The binder, a nanobody, covers a patch of the DUF4288 domain-containing protein from Verrucomicrobiae where β-strands lie beside a helix. This surface offers exposed backbone for hydrogen bonding and a mixture of hydrophobic and charged side chains.

Target sequence: MYSNYSSRLVYWANVEFSYEPGSRHHGEYEGGFVYCFVQASDARDALEQFQIEFAGRKLGIRFIEFISLYADVPWQSEKDQLHYDKIAARASTSEEVIFDSFEIYERR

Starting nanobody sequence: EVQLLESGGGLVQPGGSLRLSCAASGFTFDVYLMSWVRQAPGKGPEWVSGIIGILDLEYYADSVKGRFTISRDNSKNTLYLQMNSLRAEDTAVYYCARKGYSIYRGYYKYRGQGTLVTVSS

Predicted structure:
Amino acid sequence: MYSNYSSRLVYWANVEFSYEPGSRHHGEYEGGFVYCFVQASDARDALEQFQIEFAGRKLGIRFIEFISLYADVPWQSEKDQLHYDKIAARASTSEEVIFDSFEIYERR
Amino acid sequence: EVQLLESGGGLVQPGGSLRLSCAASGFTFDVYLMSWVRQAPGKGPEWVSGIIGILDLEYYADSVKGRFTISRDNSKNTLYLQMNSLRAEDTAVYYCARKGYSIYRGYYKYRGQGTLVTVSS
Repeated sequence: MYSNYSSRLVYWANVEFSYEPGSRHHGEYEGGFVYCFVQASDARDALEQFQIEFAGRKLGIRFIEFISLYADVPWQSEKDQLHYDKIAARASTSEEVIFDSFEIYERR
Repeated sequence: EVQLLESGGGLVQPGGSLRLSCAASGFTFDVYLMSWVRQAPGKGPEWVSGIIGILDLEYYADSVKGRFTISRDNSKNTLYLQMNSLRAEDTAVYYCARKGYSIYRGYYKYRGQGTLVTVSS
């Protein structure tokens, strides 16, 4: 059995990050969180791709709330499903990490 | 429904050991960051340790590194915290928690009832 896209599926995670030295907002904001999406062969591959992308943006990964296959989500909210389905669809046709909106901590 | 149930707390002498357990149900245990959080009398919650099972990644607060070990048993949907070289300052109610993120730090979406650990002579 063979398929280029059957071995790579969309994974997603909610990632808490910090602004590292050299990032645009370092010193102004501590960090925040963001949902991120990528095509990957498994969760470890997805994590590695997220790590590369965050490092390239000079963002430190502090914690990951979850990392999971997107198709496995048991949606309880049609509004949330419609929102994230659009991002996952973009990820399914891209070689890049796709982000939802960055949520920035205001308190320090 | 997400449920988390801690057990294994008790009274122990300084230098002693305890192992805490947390039975989890109602969610896919393996994909979430599962954490131990403690709260000493009159203080706010303190994150202790966390693990994401599917990645086999473990994290520790500096205050417990080298003394505490987090682990899991997926066949039992159970999280563990092995606590060695216990000190009086480890006295707290220990909670099993699934951490959420928000614009406010310190958010924990789900936690259990807690289990009391008392370290005293």

Residues are numbered sequentially along each chain, without an antibody numbering scheme. All structures and outcomes are computational estimates, and none has been measured. Each mutant is made from the running best nanobody, initially the starting design, and compared with it.

Mutant 1 swaps valine 31 to methionine, tyrosine 32 to asparagine and aspartate 56 to glutamine, and is predicted to be strongly deleterious. Beforehand, Val31 in CDR1 pairs its backbone with target Ile67, Tyr32 rests on target Glu65 and Phe66, and Asp56 in CDR2 grazes target Arg44. Lost aromatic packing may contribute, but no reliable complex emerges to show it.

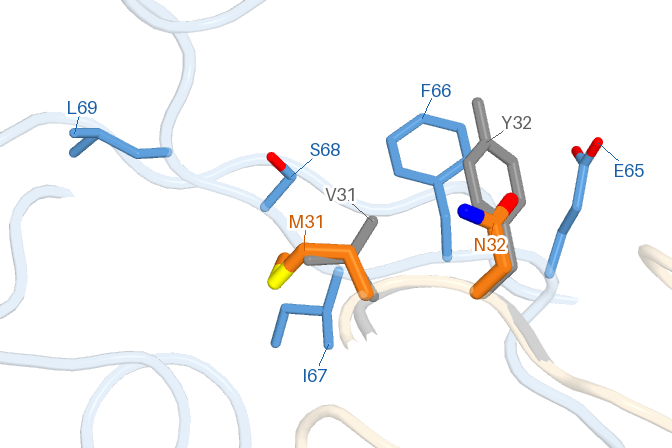
Valine 31 to methionine and tyrosine 32 to asparagine are overlaid on the earlier pose near target Glu65 through Leu69, with old side chains gray, new ones orange and target residues blue. Each close-up shows one of several predicted models, with close polar atoms joined by dashes; the text goes by what most predictions agree on, which may be fewer bonds.

Mutant 2, leucine 33 to tryptophan, is computed to be unfavorable. This CDR1 leucine lies against target Phe63 and shares a backbone hydrogen bond with target Glu65. The mutant cannot be placed with confidence, perhaps because an indole is too bulky so near the paired backbones.

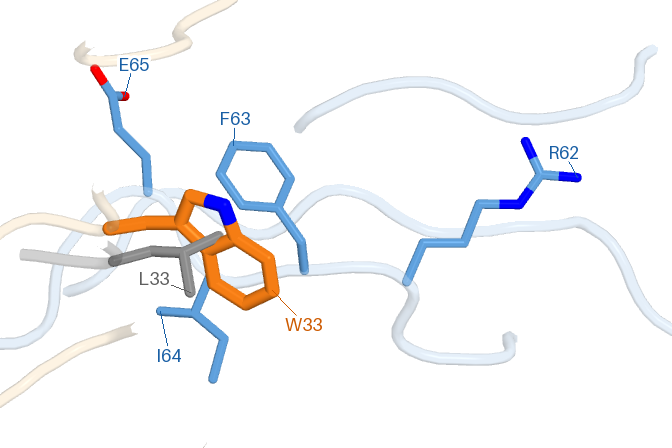
Leucine 33 to tryptophan is shown beside target Arg62 through Glu65.

For mutant 3, tyrosine 32 to arginine, the predicted effect is negative. Its binding mode is uncertain. Although target Glu65 offers an opposite charge, a flexible arginine may be a poor substitute for a ring lying against target Phe66.

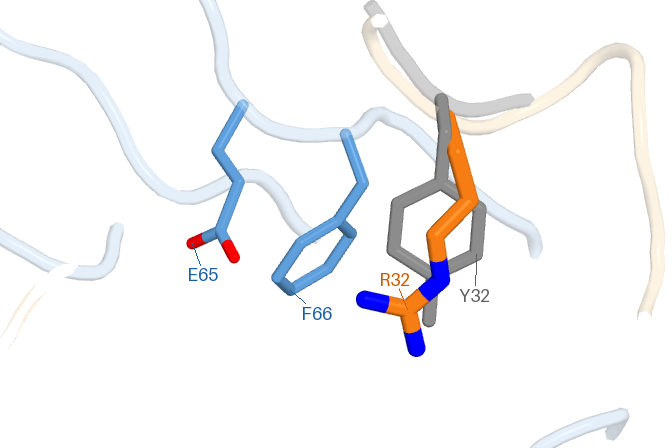
Tyrosine 32 to arginine appears with target Glu65 and Phe66.

Mutant 4 combines leucine 33 to isoleucine, leucine 55 to lysine and serine 102 to threonine, and is computed to be highly unfavorable. Leu55 in CDR2 normally nestles among target Ala43, Arg44, Leu47 and Ile67, whereas Ser102 in CDR3 hardly reaches the target. Burying a lysine in that largely nonpolar site is plausibly costly, though three swaps and no dependable pose leave the cause open.

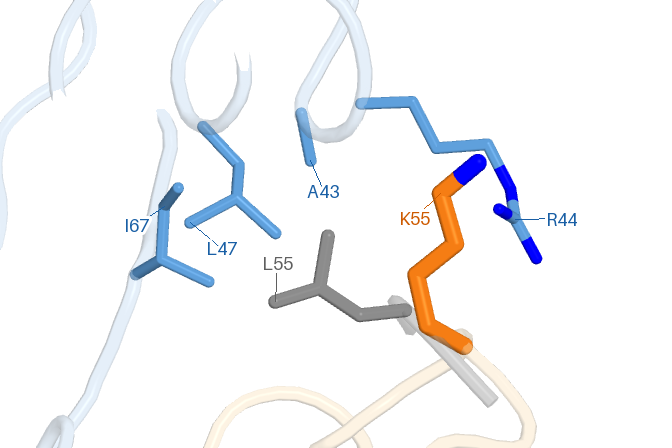
Leucine 55 to lysine is overlaid on the earlier pose among target Ala43, Arg44, Leu47 and Ile67.

Mutant 5, isoleucine 103 to phenylalanine, is predicted to be neutral. The CDR3 isoleucine only skims the target, while the ring reaches target Glu103, and binder Tyr101 gains a hydrogen bond to target Glu16. These contacts bring no evident advantage, and the swap is not kept.

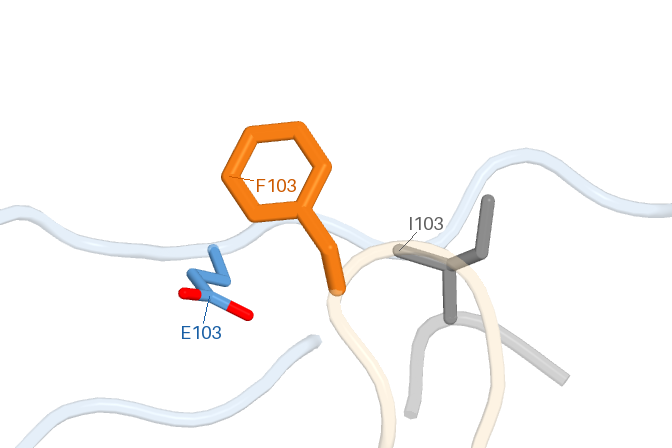
Isoleucine 103 to phenylalanine is shown by target Glu103, with the old binder overlaid on the new pose.

Mutant 6 carries leucine 33 to tryptophan, aspartate 56 to threonine and tyrosine 104 to glutamate, and the predicted effect is strongly negative. No trustworthy complex results. The tryptophan is already unfavorable alone, and the old contacts do not explain the larger loss, since binder Asp56 is marginal and Tyr104 has no stable partner.

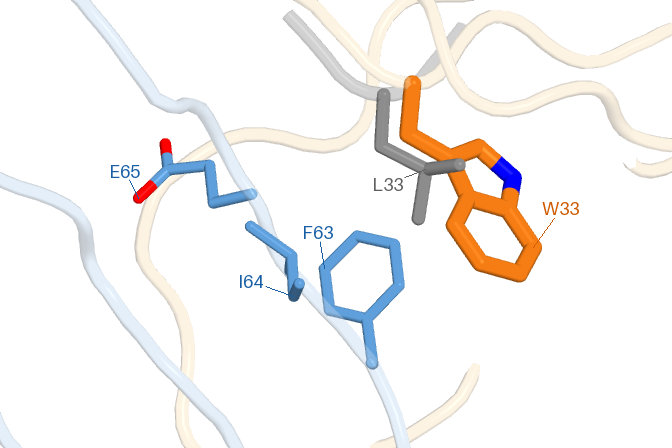
Leucine 33 to tryptophan appears with target Phe63, Ile64 and Glu65.

Mutant 7, with leucine 33 to alanine, tyrosine 101 to tryptophan and arginine 105 to glycine, is predicted to be deleterious. In the running best, CDR3 sets Tyr101 against target Asn14 and Phe33, and its Arg105 forms a salt bridge with target Glu30. Glycine cannot keep that bridge and alanine offers target Phe63 less surface, but the mutant's placement is too uncertain to apportion the loss.

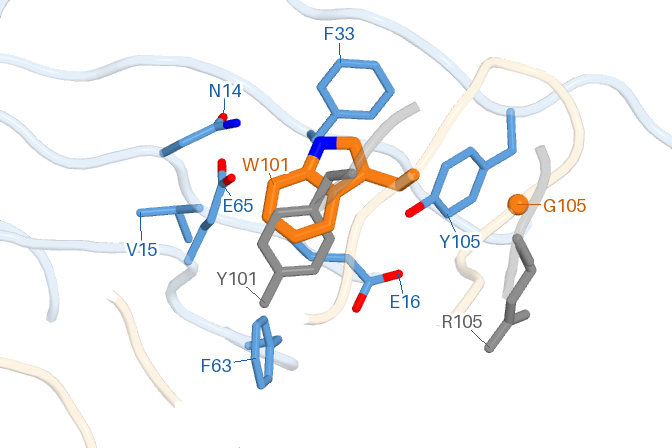
Tyrosine 101 to tryptophan and arginine 105 to glycine are shown near target Asn14, Phe33 and Tyr105.

Mutant 8 swaps isoleucine 52 to tryptophan, isoleucine 54 to valine and tyrosine 101 to isoleucine, and is computed to make little difference. In CDR2, Trp52 turns a glancing contact into packing on target Ile64, Phe66 and Ile67, while Val54 still meets target Ala43. Binder Ile101 adds target Glu16, Phe63 and Glu65 to the tyrosine's partners. Gains and costs may cancel, and the starting design remains the running best.

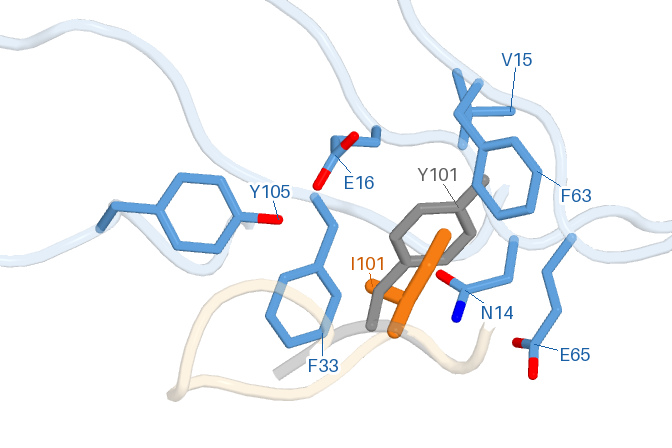
Tyrosine 101 to isoleucine is shown among target Asn14, Glu16, Phe33, Phe63 and Glu65.

Mutant 9 brings glycine 100 to aspartate, tyrosine 101 to leucine and tyrosine 104 to aspartate, with a negative predicted effect. Binder Gly100 lies just within reach of target Glu65, so a carboxylate here could be repelled. Without a credible pose, this remains conjecture.

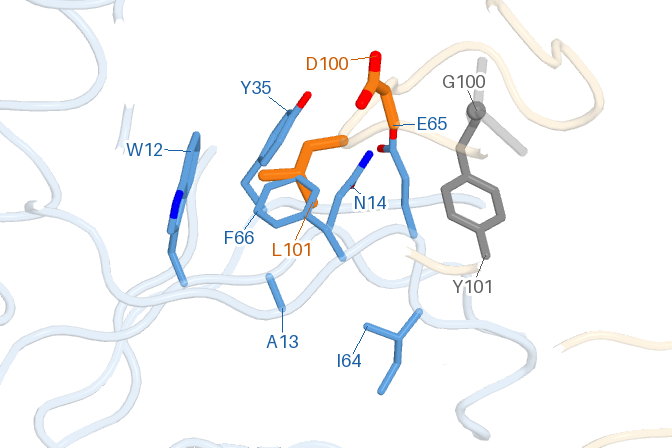
Tyrosine 101 to leucine and glycine 100 to aspartate are overlaid on the earlier pose near target Asn14, Tyr35 and Glu65.

Mutant 10, with tyrosine 32 to lysine, leucine 55 to glutamine and tyrosine 101 to asparagine, is predicted to be severely deleterious. The original side chains cover target Phe66, the target helix and target Phe33, respectively. Polar replacements probably weaken packing in all three loops, and no convincing complex is obtained.

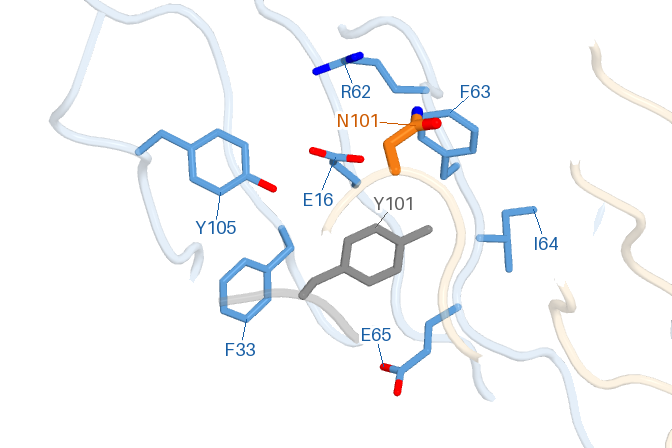
Tyrosine 101 to asparagine is overlaid on the earlier pose near target Glu16, Phe33 and Phe63.

Mutant 11, tyrosine 101 to isoleucine alone, is computed to be favorable. Where the tyrosine meets target Asn14 and Phe33, the isoleucine also reaches target Val15, Glu16, Phe63 and Glu65. A compact, branched side chain apparently settles more closely onto these strands. This mutant becomes the running best.

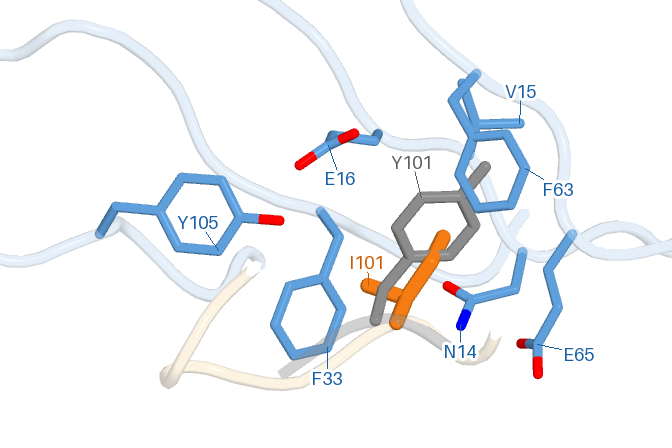
Tyrosine 101 to isoleucine appears with target Asn14, Val15, Glu16, Phe33, Phe63 and Glu65.

Mutant 12, valine 31 to isoleucine, is predicted to be deleterious. Both residues pair with the backbone of target Ile67 and touch target Ser68, so the contacts do not account for the loss.

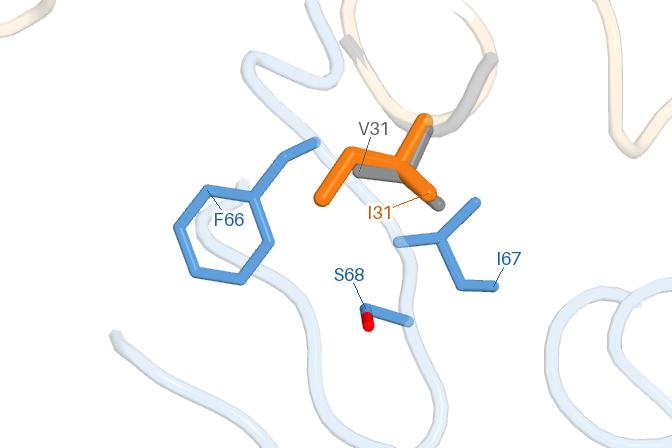
Valine 31 to isoleucine is shown beside target Phe66, Ile67 and Ser68.

Mutant 13 swaps isoleucine 101 to tyrosine, tyrosine 104 to glycine and tyrosine 108 to phenylalanine, and is computed to be unfavorable. Of the isoleucine's partners, the tyrosine retains only target Glu65. Binder Gly104 brushes target Tyr105, and position 108 has no lasting contact either way. Undoing the swap of mutant 11 is a likely contributor.

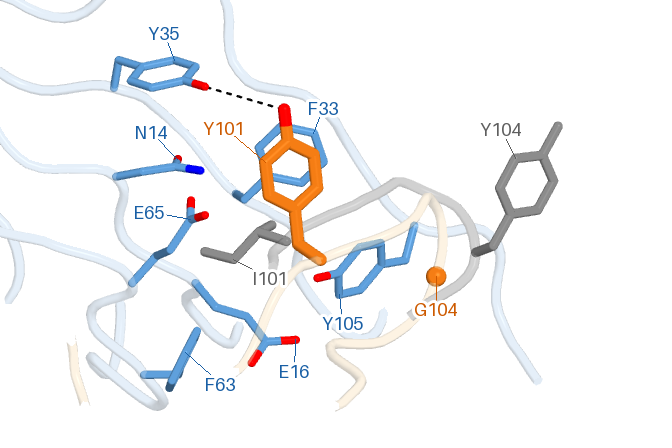
Isoleucine 101 to tyrosine and tyrosine 104 to glycine are shown near target Phe33, Glu65 and Tyr105.

For mutant 14, with valine 31 to asparagine, lysine 99 to glycine and isoleucine 101 to leucine, the predicted effect is positive. Binder Asn31 keeps the pairing with target Ile67, adds a hydrogen bond to that backbone and reaches target Phe66. In CDR3, position 99 gives up its packing on target Phe63, Leu101 retains almost no contact, and Arg105 parts from target Glu30 and Tyr105. In exchange, target Glu65 gains a hydrogen bond from the backbone of binder Gly100 and packing from binder Leu33, while binder Leu55 reaches target Ile64. Glycine's flexibility may let the loop reseat, although no swap is isolated. All three are carried forward.

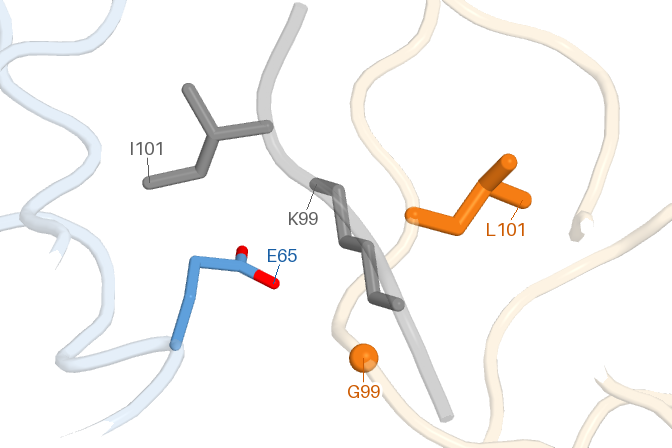
Isoleucine 101 to leucine and lysine 99 to glycine are shown by target Glu65, with the old binder overlaid on the new pose.

Mutant 15 combines asparagine 31 to glycine, isoleucine 52 to leucine and tyrosine 104 to arginine, and is predicted to be strongly deleterious. Binder positions 31 and 52 both lose target Phe66, and Leu55 loses target Ile64. Binder Tyr104, by now resting on target Glu30 and Tyr105, gives way to an arginine that forms salt bridges with target Glu16 and Glu30 but approaches the like-charged target Arg62. Lost packing and repulsion may outweigh both these bridges and the new contacts of binder Leu101 with target Phe33 and Glu65.

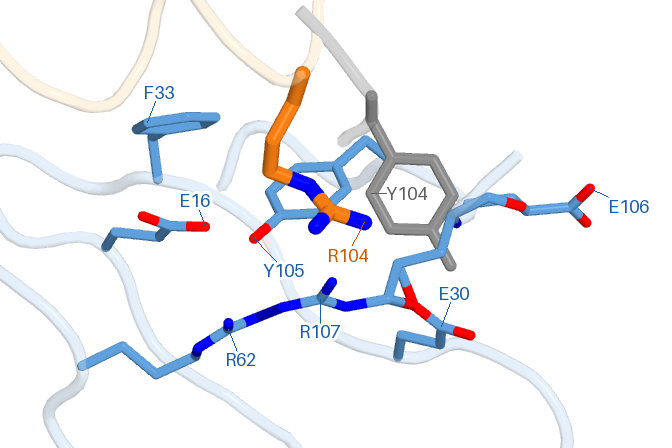
Tyrosine 104 to arginine appears among target Glu16, Glu30, Arg62 and Tyr105.

Mutant 16, with asparagine 31 to valine, leucine 101 to tyrosine and tyrosine 108 to phenylalanine, is computed to be highly favorable. The swapped residues explain little: Val31 keeps target Ile67 and Ser68 but lacks the asparagine's extra contacts, Tyr101 only grazes target Phe63, and Phe108 has no steady partner. Elsewhere, binder Leu55 loses target Ile64, but Asp56 and Leu57 engage target Arg44 and Tyr104 reaches target Arg62, suggesting a small shift in seating. This mutant becomes the running best.

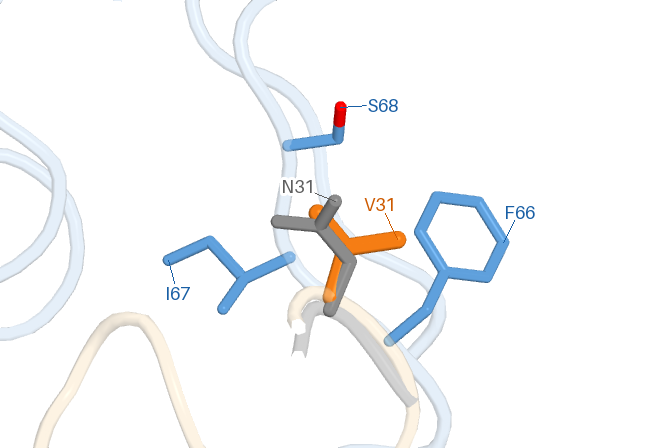
Asparagine 31 to valine is shown beside target Phe66, Ile67 and Ser68.

Mutant 17 swaps leucine 57 to tyrosine, tyrosine 104 to alanine and arginine 105 to methionine, and its predicted effect is sharply negative. It alters the residue lying on target Arg44, removes the ring against target Glu30, Arg62 and Tyr105, and neutralizes the side chain now salt-bridged to target Glu16 and Glu65. Any of these could matter, and the complex cannot be modelled reliably.

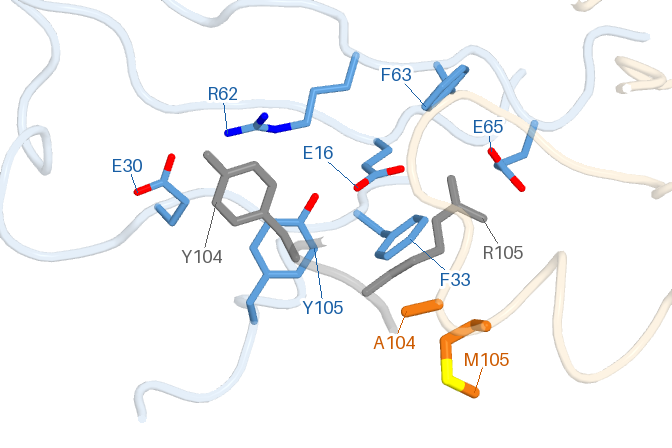
Arginine 105 to methionine and tyrosine 104 to alanine are overlaid on the earlier pose near target Glu16, Glu30, Arg62 and Glu65.

Mutant 18, tyrosine 32 to histidine, is predicted to be neutral. Either ring lies against target Phe66, suggesting that a smaller aromatic residue suffices. The swap is not kept.

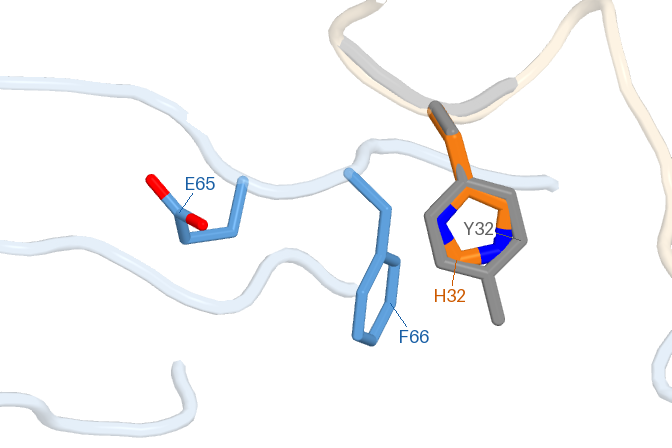
Tyrosine 32 to histidine appears with target Glu65 and Phe66.

The best design overall is mutant 16, whose predicted binding is far better than that of the start. Its only net swaps are lysine 99 to glycine and tyrosine 108 to phenylalanine, neither tested alone.

Its sequence is: EVQLLESGGGLVQPGGSLRLSCAASGFTFDVYLMSWVRQAPGKGPEWVSGIIGILDLEYYADSVKGRFTISRDNSKNTLYLQMNSLRAEDTAVYYCARGGYSIYRGYFKYRGQGTLVTVSS

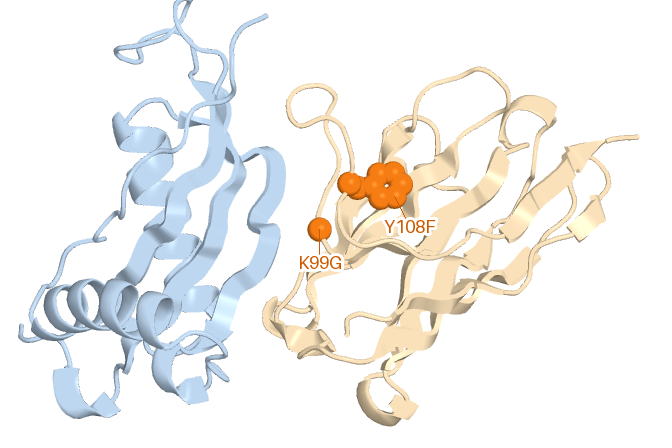
The whole final complex shows the target in pale blue and the binder in pale orange, with side chains that differ from the start as orange spheres.

The predictions favor a binder whose CDR1 backbone pairs with target Glu65 and Ile67, with valine at 31, an aromatic ring at 32 for target Phe66, and leucine at 33 for target Phe63, which framework Trp47 also covers. In CDR2 they favor aliphatic residues: Ile52 on target Ile64, and Ile54, Leu55 and Leu57 along the target helix. The preferred CDR3 has glycines at 99 and 100, Ser102 hydrogen-bonded to target Glu16, a tyrosine at 104, and an arginine at 105 bridging target Glu16 and Glu65. Position 101 depends on context, since isoleucine is preferred alongside Lys99 while the best design carries tyrosine. The predictions disfavor isoleucine at 31, arginine at 32 and tryptophan at 33. On the weaker evidence of combined swaps, they also argue against polar residues at 55, added acids in CDR3 and loss of the charge at 105.